The target is a glyoxalase-like domain protein from Actinomycetes.

Target sequence, whose residues carry no prefix: MAIHRMDNIAIVVNDLDHAITFFQALGLELEGRQMVSGEFVDQTLGMSGVRSEIALLHTPDGHSRLELTRYLNPLAQAASGNQPNTLGLHRIMFAVDDIHATIAELRPHGAELLGQVANYEDTYLLCYLRGPAGIIVALAEKIA

Starting antibody Fv, with heavy (H:) and light (L:) chains each numbered sequentially: VH: EVTLKESGPALVKPTQTLTLTCTFSGFSLGELYVLVGWIRQPPGKALEWLANIFYLDVKSYNPSLKNRLTISKDTSKNQVVLTMTNMDPVDTATYYCARGRFFPLDVWGQGTMVTVSS VL: DIQMTQSPSSLSASVGDRVTITCLASEDIKNLLAWYQQKPGKAPKLLIYAASKLQSGVPSRFSGSGSGTDYTLTISSLQPEDFATYYCQQYLGSVYTFGGGTKVEIK

Backbone model:
Amino acid sequence: MAIHRMDNIAIVVNDLDHAITFFQALGLELEGRQMVSGEFVDQTLGMSGVRSEIALLHTPDGHSRLELTRYLNPLAQAASGNQPNTLGLHRIMFAVDDIHATIAELRPHGAELLGQVANYEDTYLLCYLRGPAGIIVALAEKIA
Amino acid sequence: EVTLKESGPALVKPTQTLTLTCTFSGFSLGELYVLVGWIRQPPGKALEWLANIFYLDVKSYNPSLKNRLTISKDTSKNQVVLTMTNMDPVDTATYYCARGRFFPLDVWGQGTMVTVSS
Amino acid sequence: DIQMTQSPSSLSASVGDRVTITCLASEDIKNLLAWYQQKPGKAPKLLIYAASKLQSGVPSRFSGSGSGTDYTLTISSLQPEDFATYYCQQYLGSVYTFGGGTKVEIK
Repeated sequence: MAIHRMDNIAIVVNDLDHAITFFQALGLELEGRQMVSGEFVDQTLGMSGVRSEIALLHTPDGHSRLELTRYLNPLAQAASGNQPNTLGLHRIMFAVDDIHATIAELRPHGAELLGQVANYEDTYLLCYLRGPAGIIVALAEKIA
Repeated sequence: EVTLKESGPALVKPTQTLTLTCTFSGFSLGELYVLVGWIRQPPGKALEWLANIFYLDVKSYNPSLKNRLTISKDTSKNQVVLTMTNMDPVDTATYYCARGRFFPLDVWGQGTMVTVSS
Repeated sequence: DIQMTQSPSSLSASVGDRVTITCLASEDIKNLLAWYQQKPGKAPKLLIYAASKLQSGVPSRFSGSGSGTDYTLTISSLQPEDFATYYCQQYLGSVYTFGGGTKVEIK
């Protein structure tokens, strides 16, 4: 038995429309939205009375999917911290054609650089951005 | 090859409950993000969406009909079942099931004609 | 729920013509719009999803465009096999709705 792929990553957000808009500006494509509730959902989460709204997005090549989840019940808990050294998820990285153009597209949607755009080994430009729900969105542009 | 086949009675009397079964071949209802919908079409009229069942057993219904509709699935039989209570002659239609993987309905059954008359 | 107003309800055109069908949603549907083709006595067939994406196996003369509330299906050069009724359908959220259909007849 072997894994075949990382099927998706889910991000809990409070503002689903804003999060969708952010990732669309990054270049992801919205597949659909759905209200989620029911006994099977509760069983898989180990919770009672779960109600949430999900949005599913994918990269243009169709290989990667992102789920955005807004909790209506129970309400989302505040993040404990979003510094790069906070335990848990460090970042999600996206390969892009033009890192500076992508940063410019994301700024109106609340993106903020954590540092600067850096050159790695003359092969990539890299940066880290603050994204929806305070997660780190990393960008990589291949330059050689 | 994925195919869907609707089955159920061709004739139903007014006030009876209609039960329709959609049977899948070449695909498992246990797959992630599978959606199965039921759509009907009265003769010569437009398509009308009835209900969806989404993975994790998440259900949605046409608001104007929701008190009459129940959708369920049996993954072990690879079947989705729709029931519609209190049938009336205006419910005479061809009933389709359709599948979407990641939402759009990309595979449809051939449909089954249901006539409601005494 | 979201109403879909489709126009025209019918049209006649010649082989080779460019045909345009429009669909108006009662609210922004975020490009979550599908177009279906239905021939007499047959089930609908998905042509376009996500407003503009061509389903596998669909001829390139079909294209979709639009955003927000206004969407368009275009057949760039109508063929005899394109006799059909065309439906738009929104799939934003949990409740789906279809347009009223556009019957395309070839002169």

All structures and binding outcomes here are computed predictions, and none comes from an experiment.

What does H:Y33N do in CDR-H1? It is predicted to weaken binding greatly, so the starting design remains the parent sequence, the one on which mutations are made. The tyrosine rests against target L56 and hydrogen-bonds to E67. Asparagine is probably too short to do both, though the mutant cannot be placed reliably on the target.

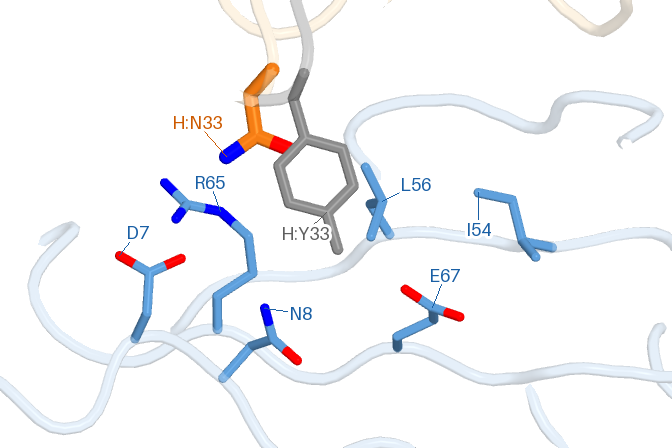
H:Y33N, with the old side chain in gray, the new one in orange, and target residues including L56, R65 and E67 in blue. Here and below, any dashes link polar atoms that lie close in one sampled model; the text counts only contacts that most of the models share.

How does H:V58T fare in CDR-H2? Predicted binding is about the same, and valine stays. Threonine keeps the contact with V36 but trades packing against Q34 for a hydrogen bond to the S37 backbone, apparently an even exchange.

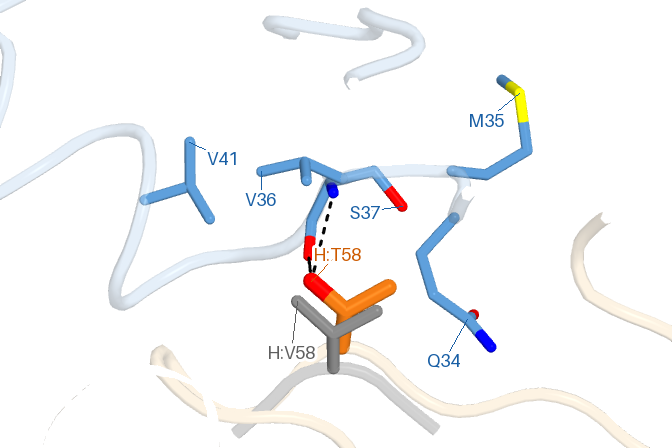
H:V58T beside target Q34, V36 and S37.

What follows from L:K53N in CDR-L2? Affinity is expected to change little, and the mutation is not kept. The lysine's salt bridge to E29 gives way to a glancing contact, while H:L32 picks up packing against D7. The salt bridge seems dispensable in this setting.

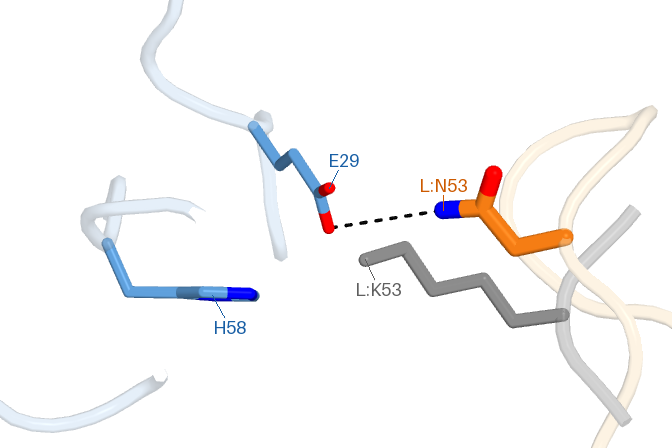
L:K53N near target E29 and H58.

What happens with L:K53L + L:G93E + L:S94T, spanning CDR-L2 and CDR-L3? This is expected to be a much weaker binder and is set aside. In the parent sequence, L:K53 pairs with E29, L:G93 grazes R33 and Q34, and L:S94 hydrogen-bonds to Q34. The mutant has no dependable modelled complex, and the loss cannot be assigned to any one mutation.

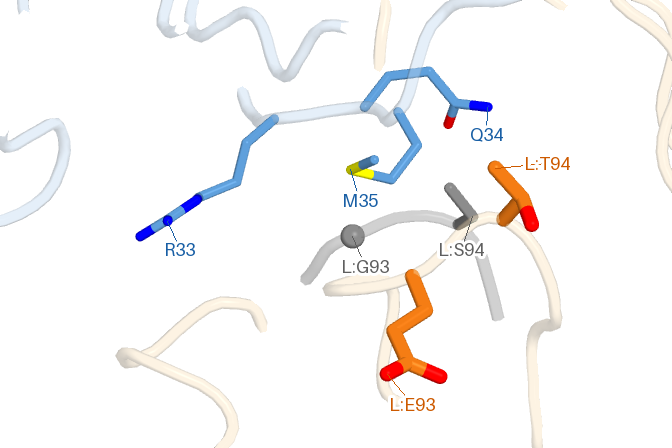
L:G93E + L:S94T beside target R33, Q34 and M35.

How does L:L32I affect the design in CDR-L1? It is predicted to weaken binding, so leucine stays. Leucine lies along target L30, E31 and G32. Isoleucine branches closer to the backbone and may fit that stretch less well, but its placement is too uncertain to confirm this.

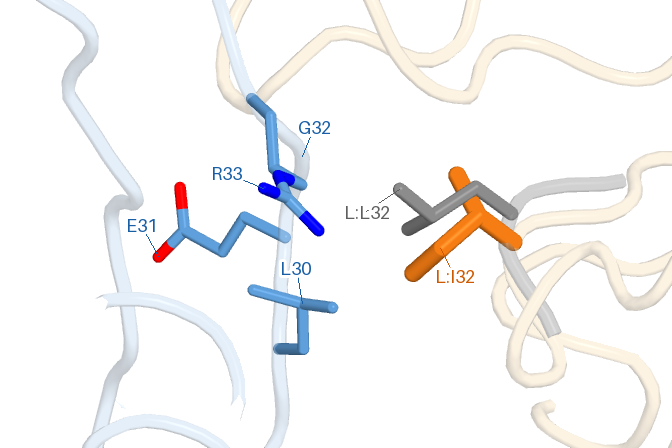
L:L32I along target L30, E31 and G32.

What comes of H:F102S in CDR-H3? It is predicted to strengthen binding and enters the parent sequence. Phenylalanine touches E31, L56 and R65, whereas serine keeps only E31, and H:Y33 now settles against R65. A small polar side chain may suit these charged neighbours while leaving room for the tyrosine.

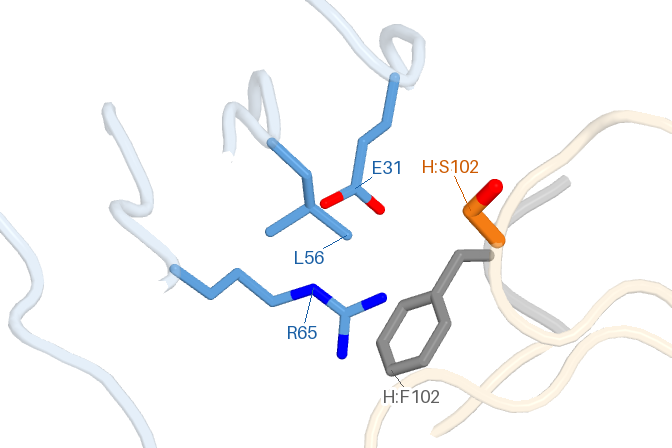
H:F102S among target E31, L56 and R65.

What is the effect of H:L32P in CDR-H1? Predicted binding is stronger, and the proline is carried forward. Both residues lean on D7, while a new backbone-to-backbone hydrogen bond appears between L:G93 and R33. Proline may steady the loop, since its own contact does not explain the gain.

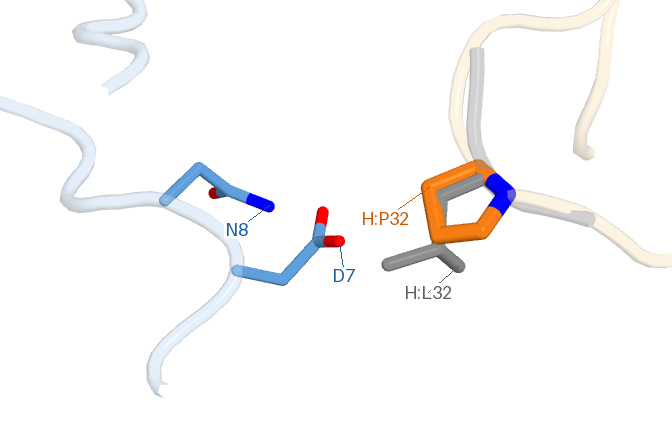
H:L32P next to target D7 and N8.

How does the charge reversal H:R101D play out in CDR-H3? Predicted binding is essentially unchanged, and arginine is retained. Aspartate forms a salt bridge with R65 in place of a hydrogen bond from the arginine's backbone. The attraction may only repay the lost bond and the cost of shedding water.

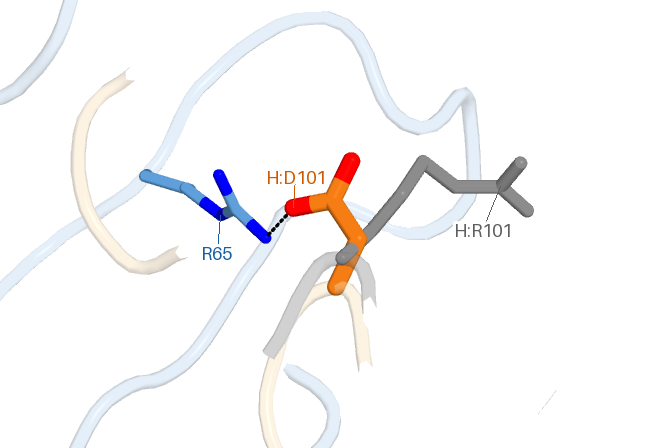
H:R101D facing target R65.

What does H:F54Q bring to CDR-H2? It is expected to reduce affinity sharply and is dropped. Glutamine hydrogen-bonds to Q34 but gives up the ring's packing against Q34 and I54. H:Y33 also loses its hold on N8, and H:R101 its backbone bond to R65. A polar contact seems a poor substitute for the broad nonpolar ring.

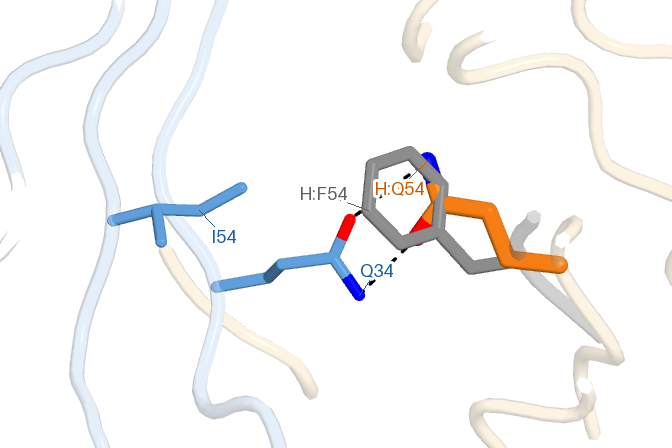
H:F54Q beside target Q34 and I54.

Where does L:L32P + L:Y91F + L:L92F, in CDR-L1 and CDR-L3, leave the design? The combination is expected to enhance affinity, and all three mutations join the parent sequence. L:P32 sits against L30 and E31, where leucine meets L30 and G32. Positions L:91 and L:92, previously in faint contact with R33, now hydrogen-bond to it through their backbones, and the L:F92 ring lies against L30 and R33.

Nearby, L:Y96 gains hydrogen bonds to Q34 and the R33 backbone, and the L:K30 backbone bonds to Q24. The links from H:R101 to R65, H:F103 to L56 and L:G93 to R33 disappear. A closer fit along the target strand plausibly outweighs these losses, but this round isolates no single mutation.

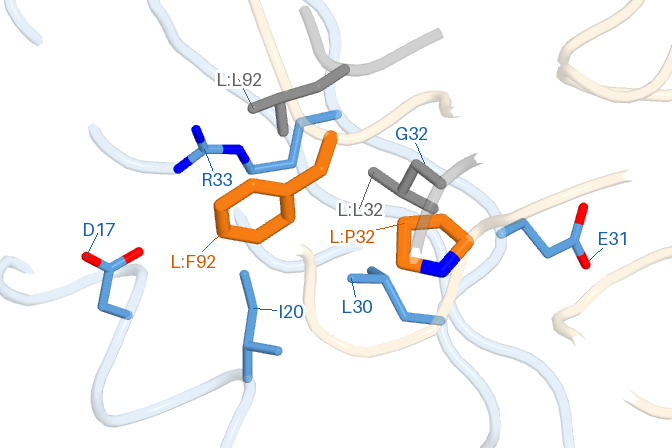
L:L32P + L:L92F along target L30, E31, G32 and R33.

What about L:Y49T + L:K53R + L:F91D, which includes framework position L:49? Predicted binding is far weaker, and the parent sequence stands. Threonine loses the tyrosine's marginal contact with H58. Arginine keeps the E29 salt bridge, but not the packing there or the bond to the P60 backbone. L:D91, L:F92 and L:Y96 lose their hydrogen bonds to the R33–Q34 stretch, though L:S94 gains one to the M35 backbone. Aspartate near acidic E31 is a plausible cause, but it is not tested alone.

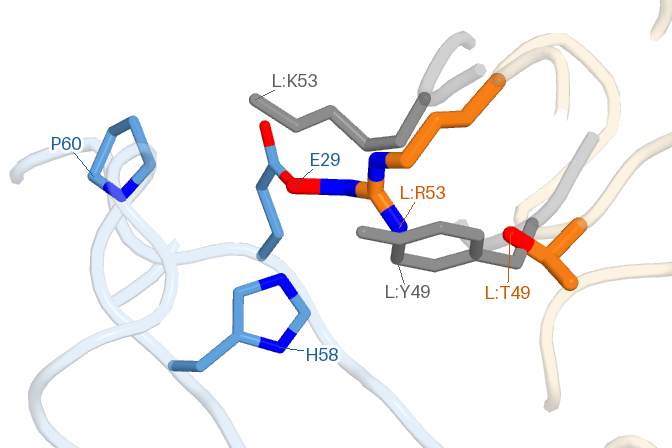
L:Y49T + L:K53R near target E29, H58 and P60.

How does H:V58T + H:S102V + L:F91Y compare? It is expected to be a far weaker binder and is not adopted. H:T58 again reaches the S37 backbone, valine lacks the hydrogen bond that H:S102 now makes to E31, and L:Y91 loses the backbone bond to R33. Despite some new contacts elsewhere, H:P32 slips off D7, and H:Y33 stops packing against N8 and E67. Because H:V58T is about neutral in an earlier round, suspicion falls on the other two mutations.

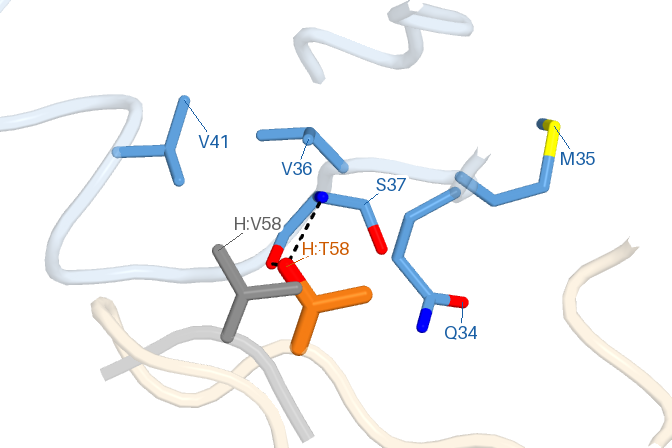
H:V58T with target Q34, V36 and S37.

What does adding a hydroxyl through H:F103Y do in CDR-H3? It is predicted to weaken binding markedly, so phenylalanine stays. The ring still covers E31, G32 and R33, and it now hydrogen-bonds to Q34. However, L:Y96 loses its bonds to R33 and Q34, and L:F92 its bond to R33. The hydroxyl may compete with the light chain for this strand.

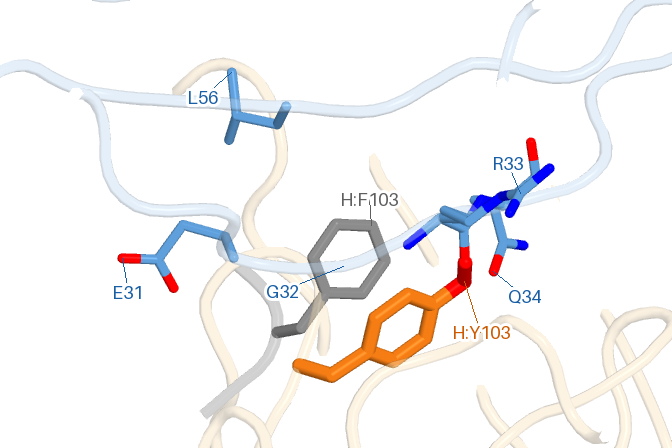
H:F103Y over target E31, G32, R33 and Q34.

What results from H:F54T in CDR-H2? Predicted binding is much weaker, and the mutation is discarded. Threonine only brushes Q34 and no longer reaches I54, while L:Y96 loses its bond to Q34. As with glutamine, a smaller polar residue seems unable to replace the ring.

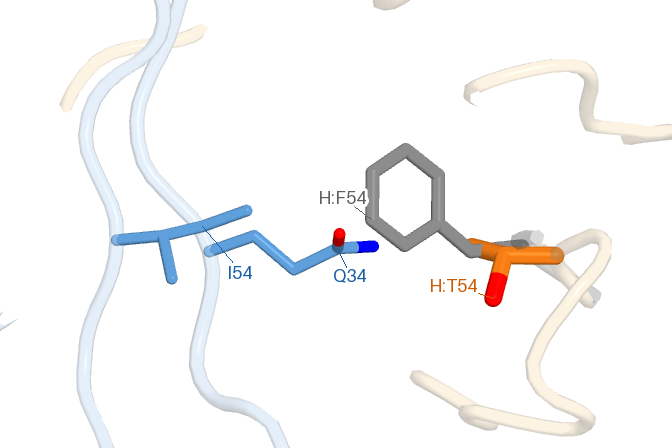
H:F54T beside target Q34 and I54.

How does the design respond to L:P32F in CDR-L1? The mutation is expected to reduce affinity greatly, and proline remains. Phenylalanine contacts L30, G32 and R33 but leaves E31. L:F91 loses its backbone bond to R33, L:F92 comes off L30, and L:K30 gives up Q24 and sits near the like-charged R33. The bulky ring probably displaces its neighbours.

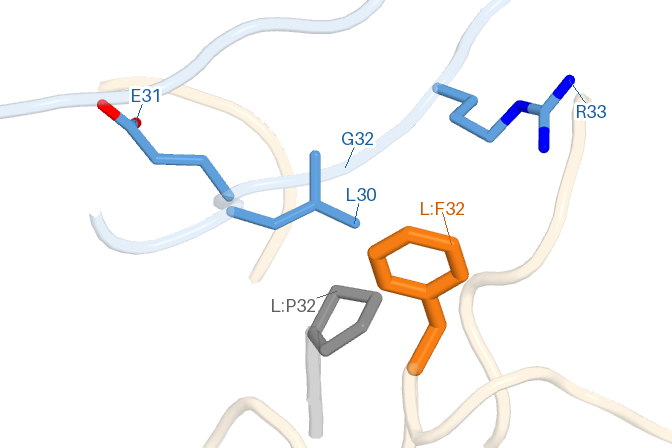
L:P32F along target L30, E31, G32 and R33.

What does L:F91I change in CDR-L3? It is predicted to weaken binding, so phenylalanine is kept. The backbone bond to R33 survives, and H:F103 even regains contact with L56, so the contacts do not account for the decline.

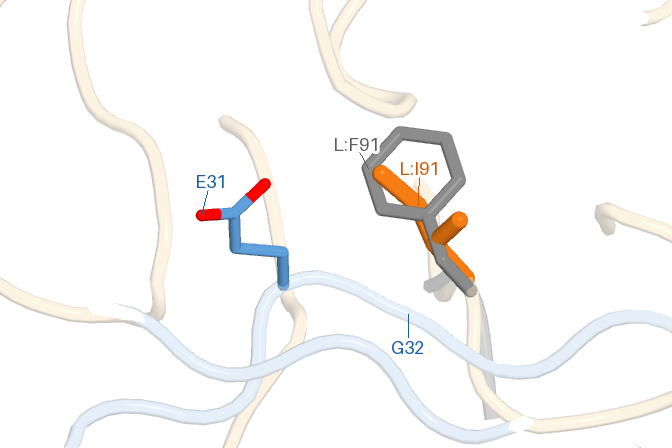
L:F91I near target E31 and G32.

The best design overall carries H:L32P + H:F102S + L:L32P + L:Y91F + L:L92F. It is expected to be a much stronger binder than the starting design, and its interface is modelled with confidence.

Final sequence: VH: EVTLKESGPALVKPTQTLTLTCTFSGFSLGEPYVLVGWIRQPPGKALEWLANIFYLDVKSYNPSLKNRLTISKDTSKNQVVLTMTNMDPVDTATYYCARGRSFPLDVWGQGTMVTVSS VL: DIQMTQSPSSLSASVGDRVTITCLASEDIKNPLAWYQQKPGKAPKLLIYAASKLQSGVPSRFSGSGSGTDYTLTISSLQPEDFATYYCQQFFGSVYTFGGGTKVEIK

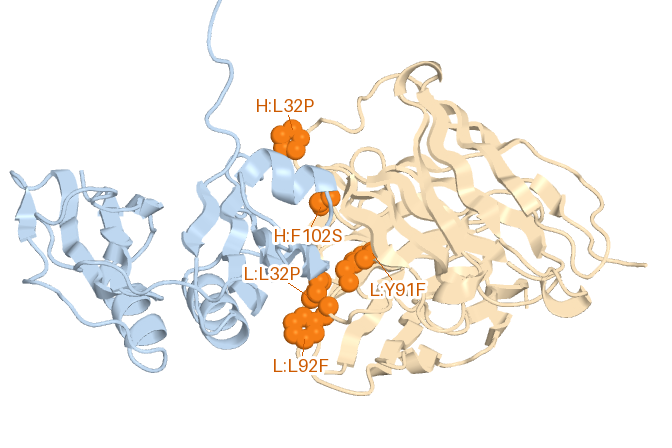
The final complex, with the target in pale blue, the binder in pale orange and the side chains that differ from the start as orange spheres.

The predictions favor a binder that closely follows the target strand from E29 to Q34. H:F103 covers E31 through Q34, the backbones of L:F91 and L:F92 bond to R33, and L:Y96 bonds to R33 and Q34. Proline at L:32 and phenylalanines at L:91 and L:92 are favored as a set. Around this core, the models prefer tyrosine at H:33 to reach N8 and E67, a nonpolar ring at H:54 against Q34 and I54, a small polar serine at H:102 beside E31, and proline at H:32 by D7. Positions H:58, H:101 and L:53 each tolerate the single mutation tried there.

The predictions argue against smaller polar residues at H:33 or H:54, a hydroxyl on the H:103 ring, isoleucine or phenylalanine at L:32, and isoleucine at L:91. They also discourage mutations that gain a contact while disrupting the light chain's hydrogen-bond network at R33 and Q34.